# Antibody Fv variants against KhpA

The target was KhpA, an RNA-binding protein from the Parcubacteria group.

Target sequence: MATEEQKFLEGLIKRLVNKPDKVKISRTVNEKGVLLTVKVDPEDVGILIGKQGRHIKEIRQLVRLIGLKNKAFVSVRLEQPVQP

Starting Fv: VH: QVQLVQSGAEVKKPGSSVKVSCKASGGDANLNEAGWVRQAPGQGLEWVGSVSHSLDETNYARKFQGRVTITADKSSNIAYMELTSLRFEDTAVYYCARLRLVVEVGPHRKVYFTMEVWGQGTTVTVSS VL: QSALTQPPSASGSPGQSVTISCTGTYNDDGQLDYVSWYQQHAGKVPKLMIFENSKRPSGVPDRFSGSKSGNTASLTVSGLQAEDEADYYCSSTDTSTHRIVFGGGTKLTVL

Co-folded model of the target and the binder:
């Protein structure tokens, strides 16, 4: 399950962004469910959010459908890099 | 390392306008998210507003609505804050900051900002 | 968050621990989360010390720690040193407006 949702999200994100080599996805599990964290080049963050947050909401809904097949509650986190 | 360098001090008369610039340079010098914070003499930090290219949003503190315009030029990595109809109480140091954005989508979408890098500040003095 | 409340001052002796609180007010119908803390020495620019409630940027000593419980965030400075004397501000994002809010600041004095 963890690899299926994460693999889907990674494949989708890599096809949407301008710099697919910068895409990194990590997975954490807590009391609220599964959190998939997406790290991309800063120039690609806006592409994934979309106007009014529409794109990131749609992306999460697709990932949630895969999670529902395995009864996982899935959230998606998109973050800009932490500066060193 | 990223650095933010702001334009020099300004002395302005009441009723006039000021436009402060903020340029990012070095390292990963993007200004996809930029914010402005001011500090009057002897006072605390006060949010002025922000622009986010990633969110396609401009956001101003309520007290500045209608008097402030914040923009950022991604190609040059320069942000601007223009404050109009200046008053004596607008005398302050104005800081620009690069914001780090986090968006988390579960049942609801949540947005968080952190001021990760600060400019050196620009003193604006409103004096007759 | 429409307002964040901090004590106006705090103090401690070298080597002690001091905790500074940051509480969301009842005028803020959002939950306090993703709190940042900023240090400002007199006449200097602010510096990020803690983000996302408890994370430290690179270069910030581990004697600075952050936590959150309910609607109150805390910054703890352990092993207090003279250079820790500064103003400390908490900040959060208002979930309804996406506006950033600062606390009023706490002047930390090292005795």
């Amino acid at each position: 399950m963890a690899t299926e949702e994460q693999k889907f999200l990674e494949g989708l994100i890599k096809r949407l962004v301008n710099k697919p080599d910068k895409v990194k996805i990590s997975r954490t599990v807590n009391e609220k469910g599964v959190l998939l964290t997406v790290k991309v080049d800063p120039e690609d963050v806006g592409i994934l959010i979309g106007k009014q947050g529409r794109h990131i909401k749609e992306i999460r809904q697709l990932v949630r459908l895969i999670g529902l097949k395995n009864k996982a509650f899935v959230s998606v986190r998109l973050e800009q890099p932490v500066q060193p | 390392q990223v650095q933010l360098v702001q334009s020099g001090a300004e002395v302005k008369k009441p009723g006039s306008s000021v436009k402060v610039s903020c340029k990012a340079s070095g390292g990963d010098a993007n200004l996809n998210e930029a914010g402005w914070v001011r500090q009057a003499p002897g006072q605390g930090l006060e949010w002025v507003g922000s622009v986010s290219h990633s969110l396609d949003e401009t956001n101003y503190a309520r007290k500045f609505q209608g008097r402030v315009t914040i923009t950022a030029d991604k190609s040059s990595n320069i942000a601007y804050m223009e404050l109009t109809s200046l008053r004596f109480e607008d005398t302050a140091v104005y800081y620009c900051a690069r914001l780090r954005l986090v968006v988390e989508v579960g049942p609801h979408r949540k947005v968080y900002f952190t001021m990760e890098v600060w400019g050196q500040g620009t003193t604006v003095t409103v004096s007759s | 968050q429409s307002a964040l409340t901090q004590p106006p001052s705090a103090s401690g002796s070298p080597g002690q621990s001091v905790t500074i609180s940051c509480t969301g007010t009842y005028n803020d119908d959002g939950q306090l989360d993703y709190v940042s803390w900023y240090q400002q020495h007199a006449g200097k620019v602010p510096k990020l010390m803690i983000f996302e409630n408890s994370k430290r940027p690179s270069g910030v000593p581990d004697r600075f720690s952050g936590s959150k419980s309910g609607n109150t965030a805390s910054l703890t400075v352990s092993g207090l040193q003279a250079e820790d004397e500064a103003d400390y501000y908490c900040s959060s994002t208002d979930t309804s407006t996406h506006r950033i809010v600062f606390g009023g600041g706490t002047k930390l004095t090292v005795l």

The site combined a helical face, including P42, E43, V45, I49, I56, K57 and R60, with a strand from S75 to E79 and the loop beyond it, Q80 to Q83. Binder residues are marked VH or VL and numbered sequentially along each chain; unmarked residues are the target's. All structures and binding effects here came from computation, not experiment.

## VH D to Q at position 28 and L to R at position 101

This variant looked like a far worse binder than the starting design, and no reliable pose was predicted. VH D28 in CDR-H1 had only grazed P42, but VH L101 in CDR-H3 had packed against Q80 and hydrogen-bonded to it through its backbone. A charged arginine may have suited that spot poorly, beside hydrophobic V45 and I49.

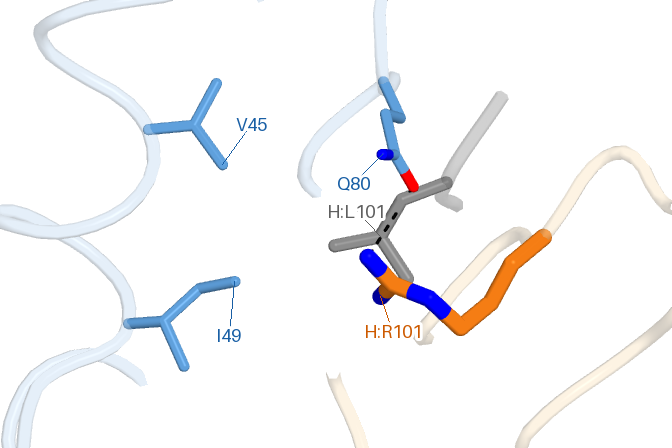
VH L to R at position 101 near V45, I49 and Q80, with the old side chain gray, the new one orange and target residues blue. These views use one predicted model apiece and draw its polar contacts as dashes; the text goes by what most predictions agree on, which may be fewer bonds.

## VH V to Q at position 102 and P to Y at position 107

The variant was expected to bind far less tightly than the working design, still the starting Fv. VH V102 had rested on R77 and E79, which glutamine hardly reached. VH Y107 found F73, but the backbone pairing of VH L101 with Q80 was lost, suggesting a loosened CDR-H3.

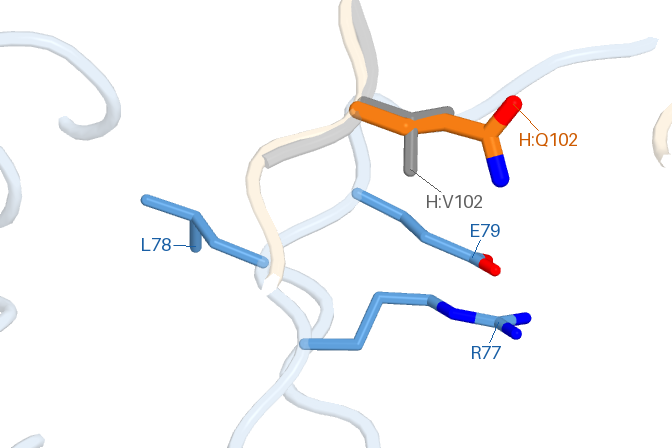
VH V to Q at position 102, with R77, L78 and E79.

## VH G to L at position 106 and VL E to Y at position 52

Carrying these edits, the Fv was predicted to bind far worse, with no dependable pose. The backbone of VH G106 had hydrogen-bonded to R60, and VL E52 in CDR-L2 had formed a salt bridge with R77. Crowding by leucine or the lost charge could have been responsible.

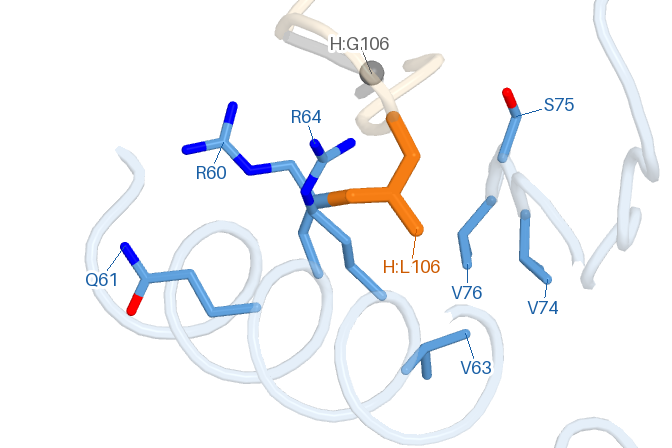
VH G to L at position 106, with R60, R64 and V76 among its neighbors.

## VH L to T at position 101 and V to N at position 103

With these edits in place, predicted binding fell sharply and no pose could be trusted. VH V103 had packed on I49 while pairing its backbone with L78. Making both positions polar probably removed greasy cover from the pairing between CDR-H3 and the target strand.

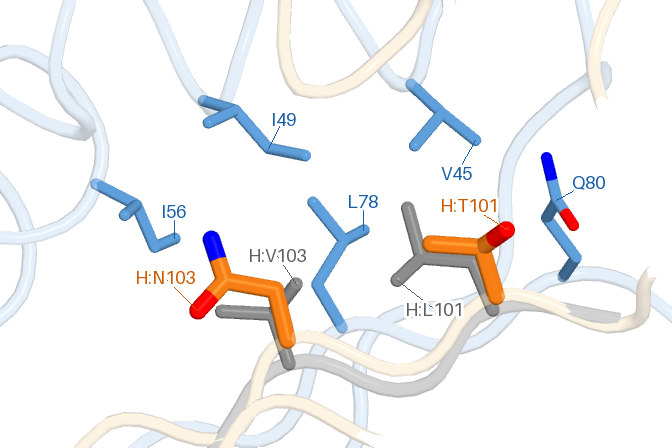
VH L to T at position 101 and V to N at position 103, laid onto the earlier pose, with I49, L78 and Q80.

## VH D to R at position 56 and VL D to S at position 33

The model suggested that these edits strengthened binding, and the variant became the working design. Neither position, in CDR-H2 and CDR-L1, held a steady contact before or after. Elsewhere, VH E104 gained a salt bridge with R77 and VH V105 packed on K57, while VL Y34 lost its hydrogen bond to R77. Any benefit was apparently indirect.

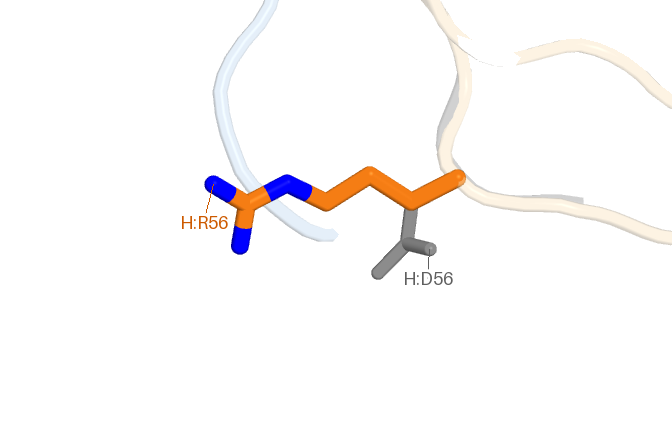
VH D to R at position 56, with no target residue near enough to draw.

## VH P to G at position 107 and E to Q at position 116

This variant probably bound more strongly, by prediction, and both edits were carried forward. In CDR-H3, VH position 107 still only brushed R60 and VH position 116 still packed on Q83. The contacts did not explain the gain, though glycine may have relaxed the loop.

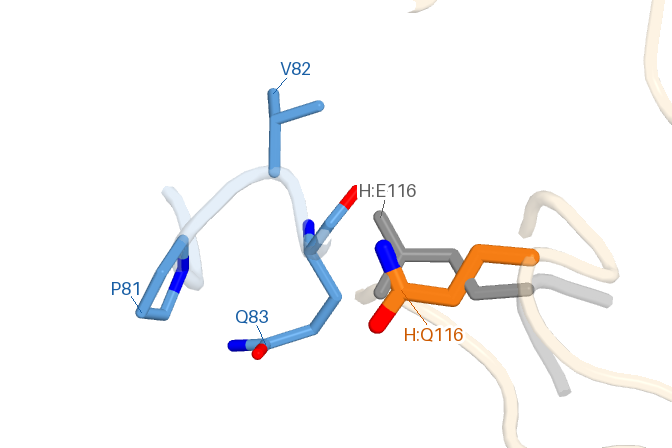
VH E to Q at position 116, with P81, V82 and Q83.

## VH R to N at position 100 and R to K at position 109

In the model, this looked like a far worse binder than the working design. VH R100 had formed a salt bridge with E79, hydrogen-bonded to the Q80 backbone and packed on Q80 and V82; the shorter, neutral asparagine merely grazed Q80. VH K109 gained a hydrogen bond to the Q52 backbone but put positive charge against K57. The lost arginine network seemed the likelier cause.

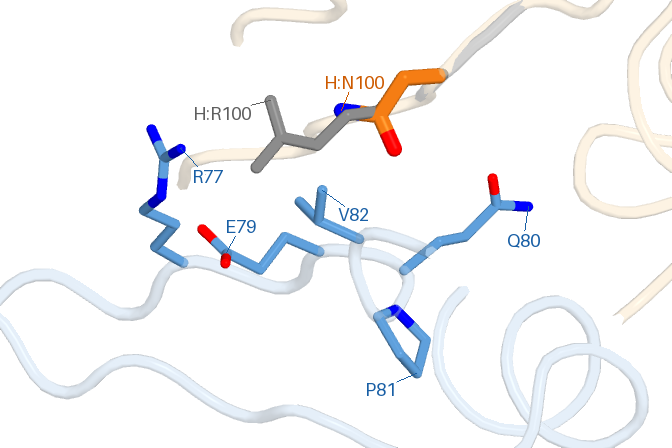
VH R to N at position 100, with E79, Q80 and V82.

## VH N to L at position 32 and R to M at position 109

The variant was expected to bind more tightly and became the working design. VH L32 in CDR-H1 packed on P42 and E43, which asparagine had scarcely touched. VH M109 kept the contact with G53 and added K57, plausibly because an uncharged chain could lie along that lysine without repulsion. Their separate contributions were unknown.

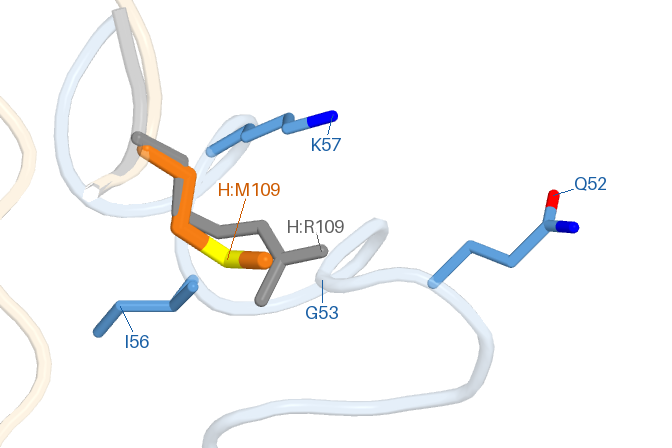
VH R to M at position 109, with G53, I56 and K57.

## VH L to H at position 101 and VL F to Y at position 51

Carrying these edits, the Fv was predicted to bind worse than the working design. VH H101 hydrogen-bonded to Q80 but lost the backbone-to-backbone pairing, and VH E33 let go of Q80. Framework residue VL Y51 packed on V82 as phenylalanine had, so suspicion fell on the histidine.

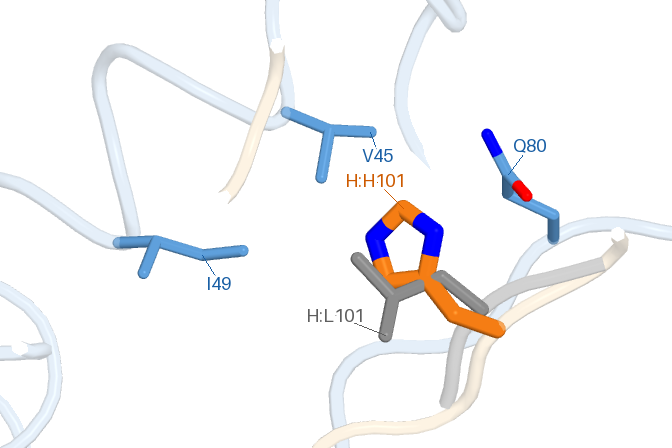
VH L to H at position 101, with V45, I49 and Q80.

## VH L to F at position 101 and V to T at position 103

With these edits, modelled binding fell. VH F101 kept the backbone bonds to Q80 and reached V45 and I49. VH T103 stayed paired with L78 but packed there instead of on I49. The ring may have fitted less well than leucine, or threonine's hydroxyl may have been unwelcome among hydrophobic neighbors.

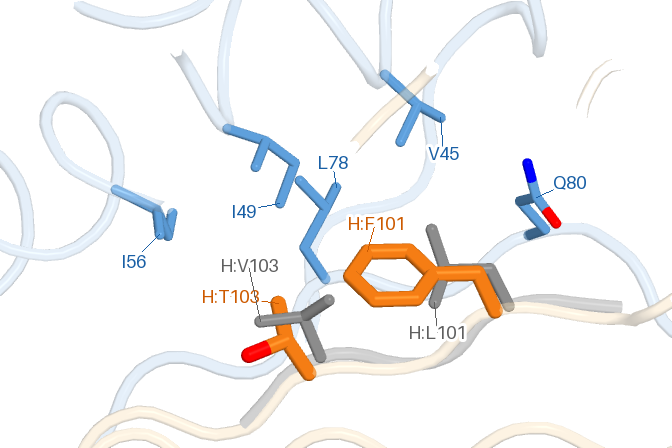
VH L to F at position 101 and V to T at position 103, with V45, I49 and L78.

## VH L to T at position 101 and V to W at position 102

The prediction was that these edits greatly weakened binding. The pose shifted: VH W102 lay on V45, I49, L78 and Q80, whereas valine had lain on R77 and E79. VH T101 lost its packing and backbone pairing with Q80, and VH L55 left I49. Tryptophan seemed to have taken over the hydrophobic patch, displacing the loop.

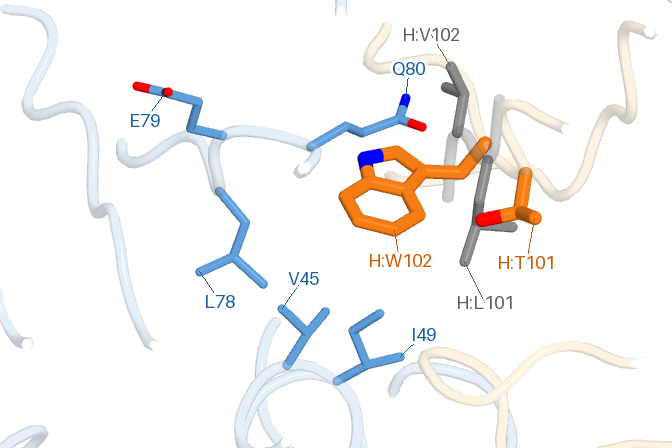
VH L to T at position 101 and V to W at position 102, with the old binder laid onto the new pose near V45, I49 and Q80.

## VH V to M at position 105 and VL K to E at position 55

This variant probably bound about as strongly, by prediction, and was not kept. VH M105 reproduced valine's packing on I56, K57 and R60 and its backbone pairing with V76. The VL edit removed a positive charge near R77 but formed no steady contact.

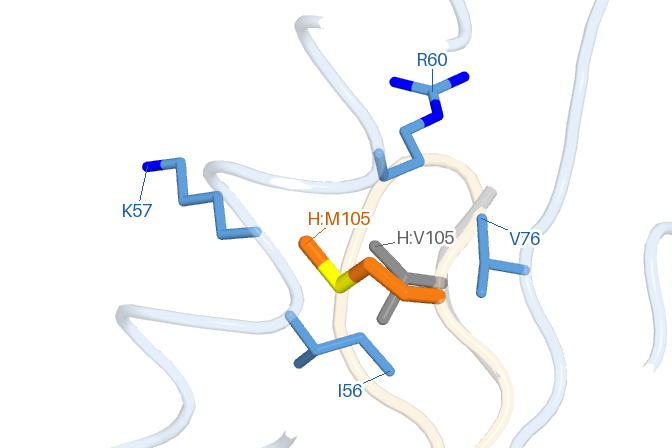
VH V to M at position 105, with I56, K57, R60 and V76.

## VL Y to L at position 34 and K to N at position 55

In the model, this looked like neither a better nor a worse binder, so the working design stood. VL Y34 had only skimmed R77, and neither replacement held a steady contact. Relief of the repulsion from VL K55 may have been offset when VH E104 lost its salt bridge with R77.

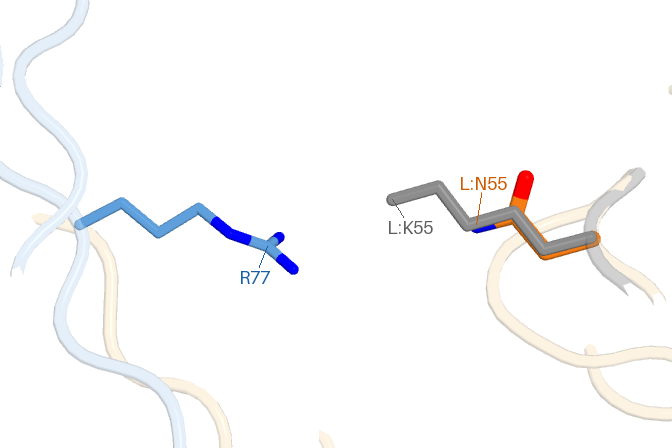
VL K to N at position 55, with R77.

## VH S to L at position 54 and Q to Y at position 116

The variant was expected to bind about as well as the working design and was set aside. VH L54 packed on V45 and Q80, where serine had made little contact, and VH Y116 traded Q83 for V82 and P84. VH L32 lost its packing and VH E33 its hydrogen bond to Q80, so gains and losses perhaps cancelled.

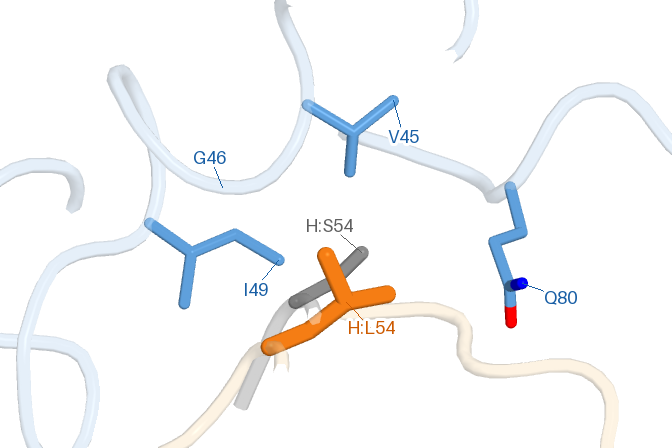
VH S to L at position 54, with V45, G46, I49 and Q80.

## VH E to Y at position 33 and S to A at position 54

Carrying these edits, the Fv was predicted to bind worse. VH Y33 packed on Q80 without glutamate's hydrogen bond, while VH A54 remained marginal, like serine. Framework residue VH K74 also lost its salt bridge with E43. The bulky ring may have disturbed the fit around Q80.

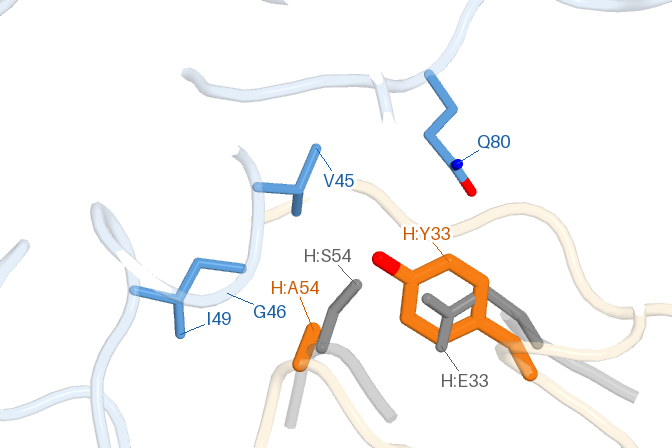
VH E to Y at position 33 and S to A at position 54, with V45, I49 and Q80.

## VH L to I at position 32 and G to A at position 106

With these edits, computed binding stayed about level, and neither was kept. VH I32 packed on P42 and E43 as leucine had. VH A106 retained the backbone bond to R60 and touched F73, suggesting room for a methyl group. The salt bridge from VH K74 to E43 disappeared without evident net cost.

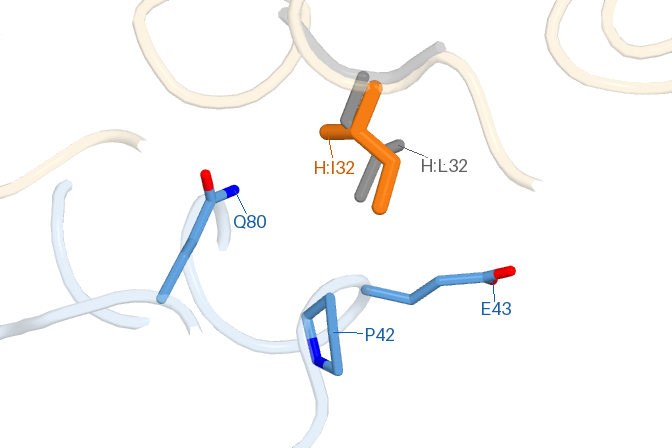
VH L to I at position 32, with P42, E43 and Q80.

## VH R to G at position 56 and L to F at position 101

The model suggested that these edits weakened binding. VH R56 had only brushed K51, and glycine made no steady contact. VH F101 again reached V45 and I49, but VH E33 lost hold of Q80. Both phenylalanine variants had fared worse, pointing toward the ring without isolating it.

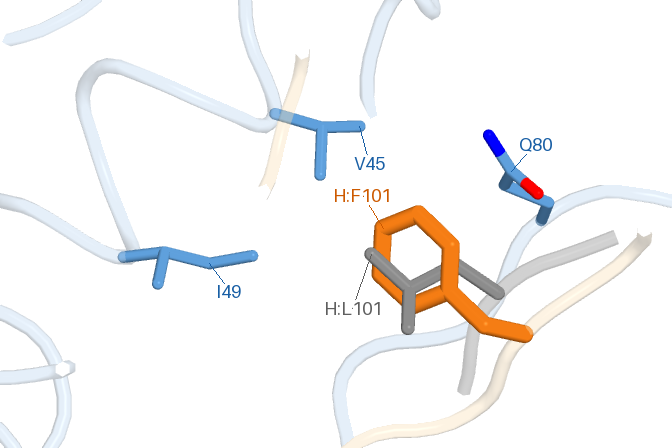
VH L to F at position 101, with V45, I49 and Q80.

## The final design and what KhpA wanted

The best design carried VH N to L at position 32, D to R at position 56, P to G at position 107, R to M at position 109 and E to Q at position 116, plus VL D to S at position 33. It was predicted to bind far better than the start, with a confidently modelled interface.

Final Fv: VH: QVQLVQSGAEVKKPGSSVKVSCKASGGDANLLEAGWVRQAPGQGLEWVGSVSHSLRETNYARKFQGRVTITADKSSNIAYMELTSLRFEDTAVYYCARLRLVVEVGGHMKVYFTMQVWGQGTTVTVSS VL: QSALTQPPSASGSPGQSVTISCTGTYNDDGQLSYVSWYQQHAGKVPKLMIFENSKRPSGVPDRFSGSKSGNTASLTVSGLQAEDEADYYCSSTDTSTHRIVFGGGTKLTVL

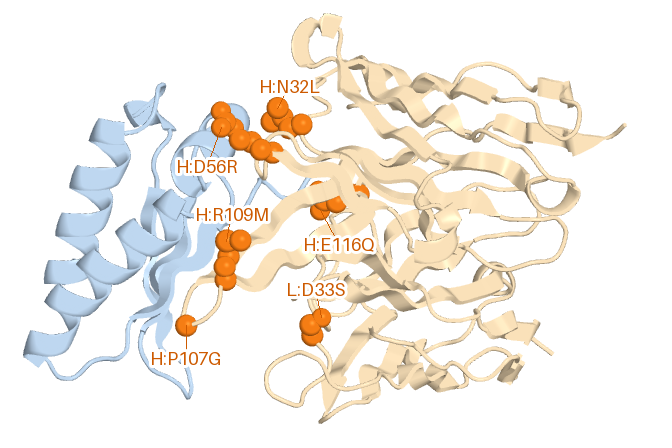
The final complex, with the target pale blue, the binder pale orange and side chains changed from the start as orange spheres.

The predictions favored a CDR-H3 whose backbone paired with Q80, L78 and V76 through VH positions 101, 103 and 105. These suited aliphatic side chains: leucine, valine, and valine or methionine, respectively. Also favored were valine at VH 102 over R77 and E79, arginine at VH 100 for E79, and glycine or alanine at VH 106 beside R60. Around this core, the best design had VH E33 on Q80, acidic residues facing R77, and uncharged hydrophobic chains at VH 32 and 109, against P42 and K57.

The predictions argued against polar or aromatic replacements at VH 101 and 102, polar ones at VH 103, bulk at VH 106 and a short neutral residue at VH 100. Added contacts did not by themselves bring better predicted binding. Because edits always came in pairs, each single-position preference remained an inference.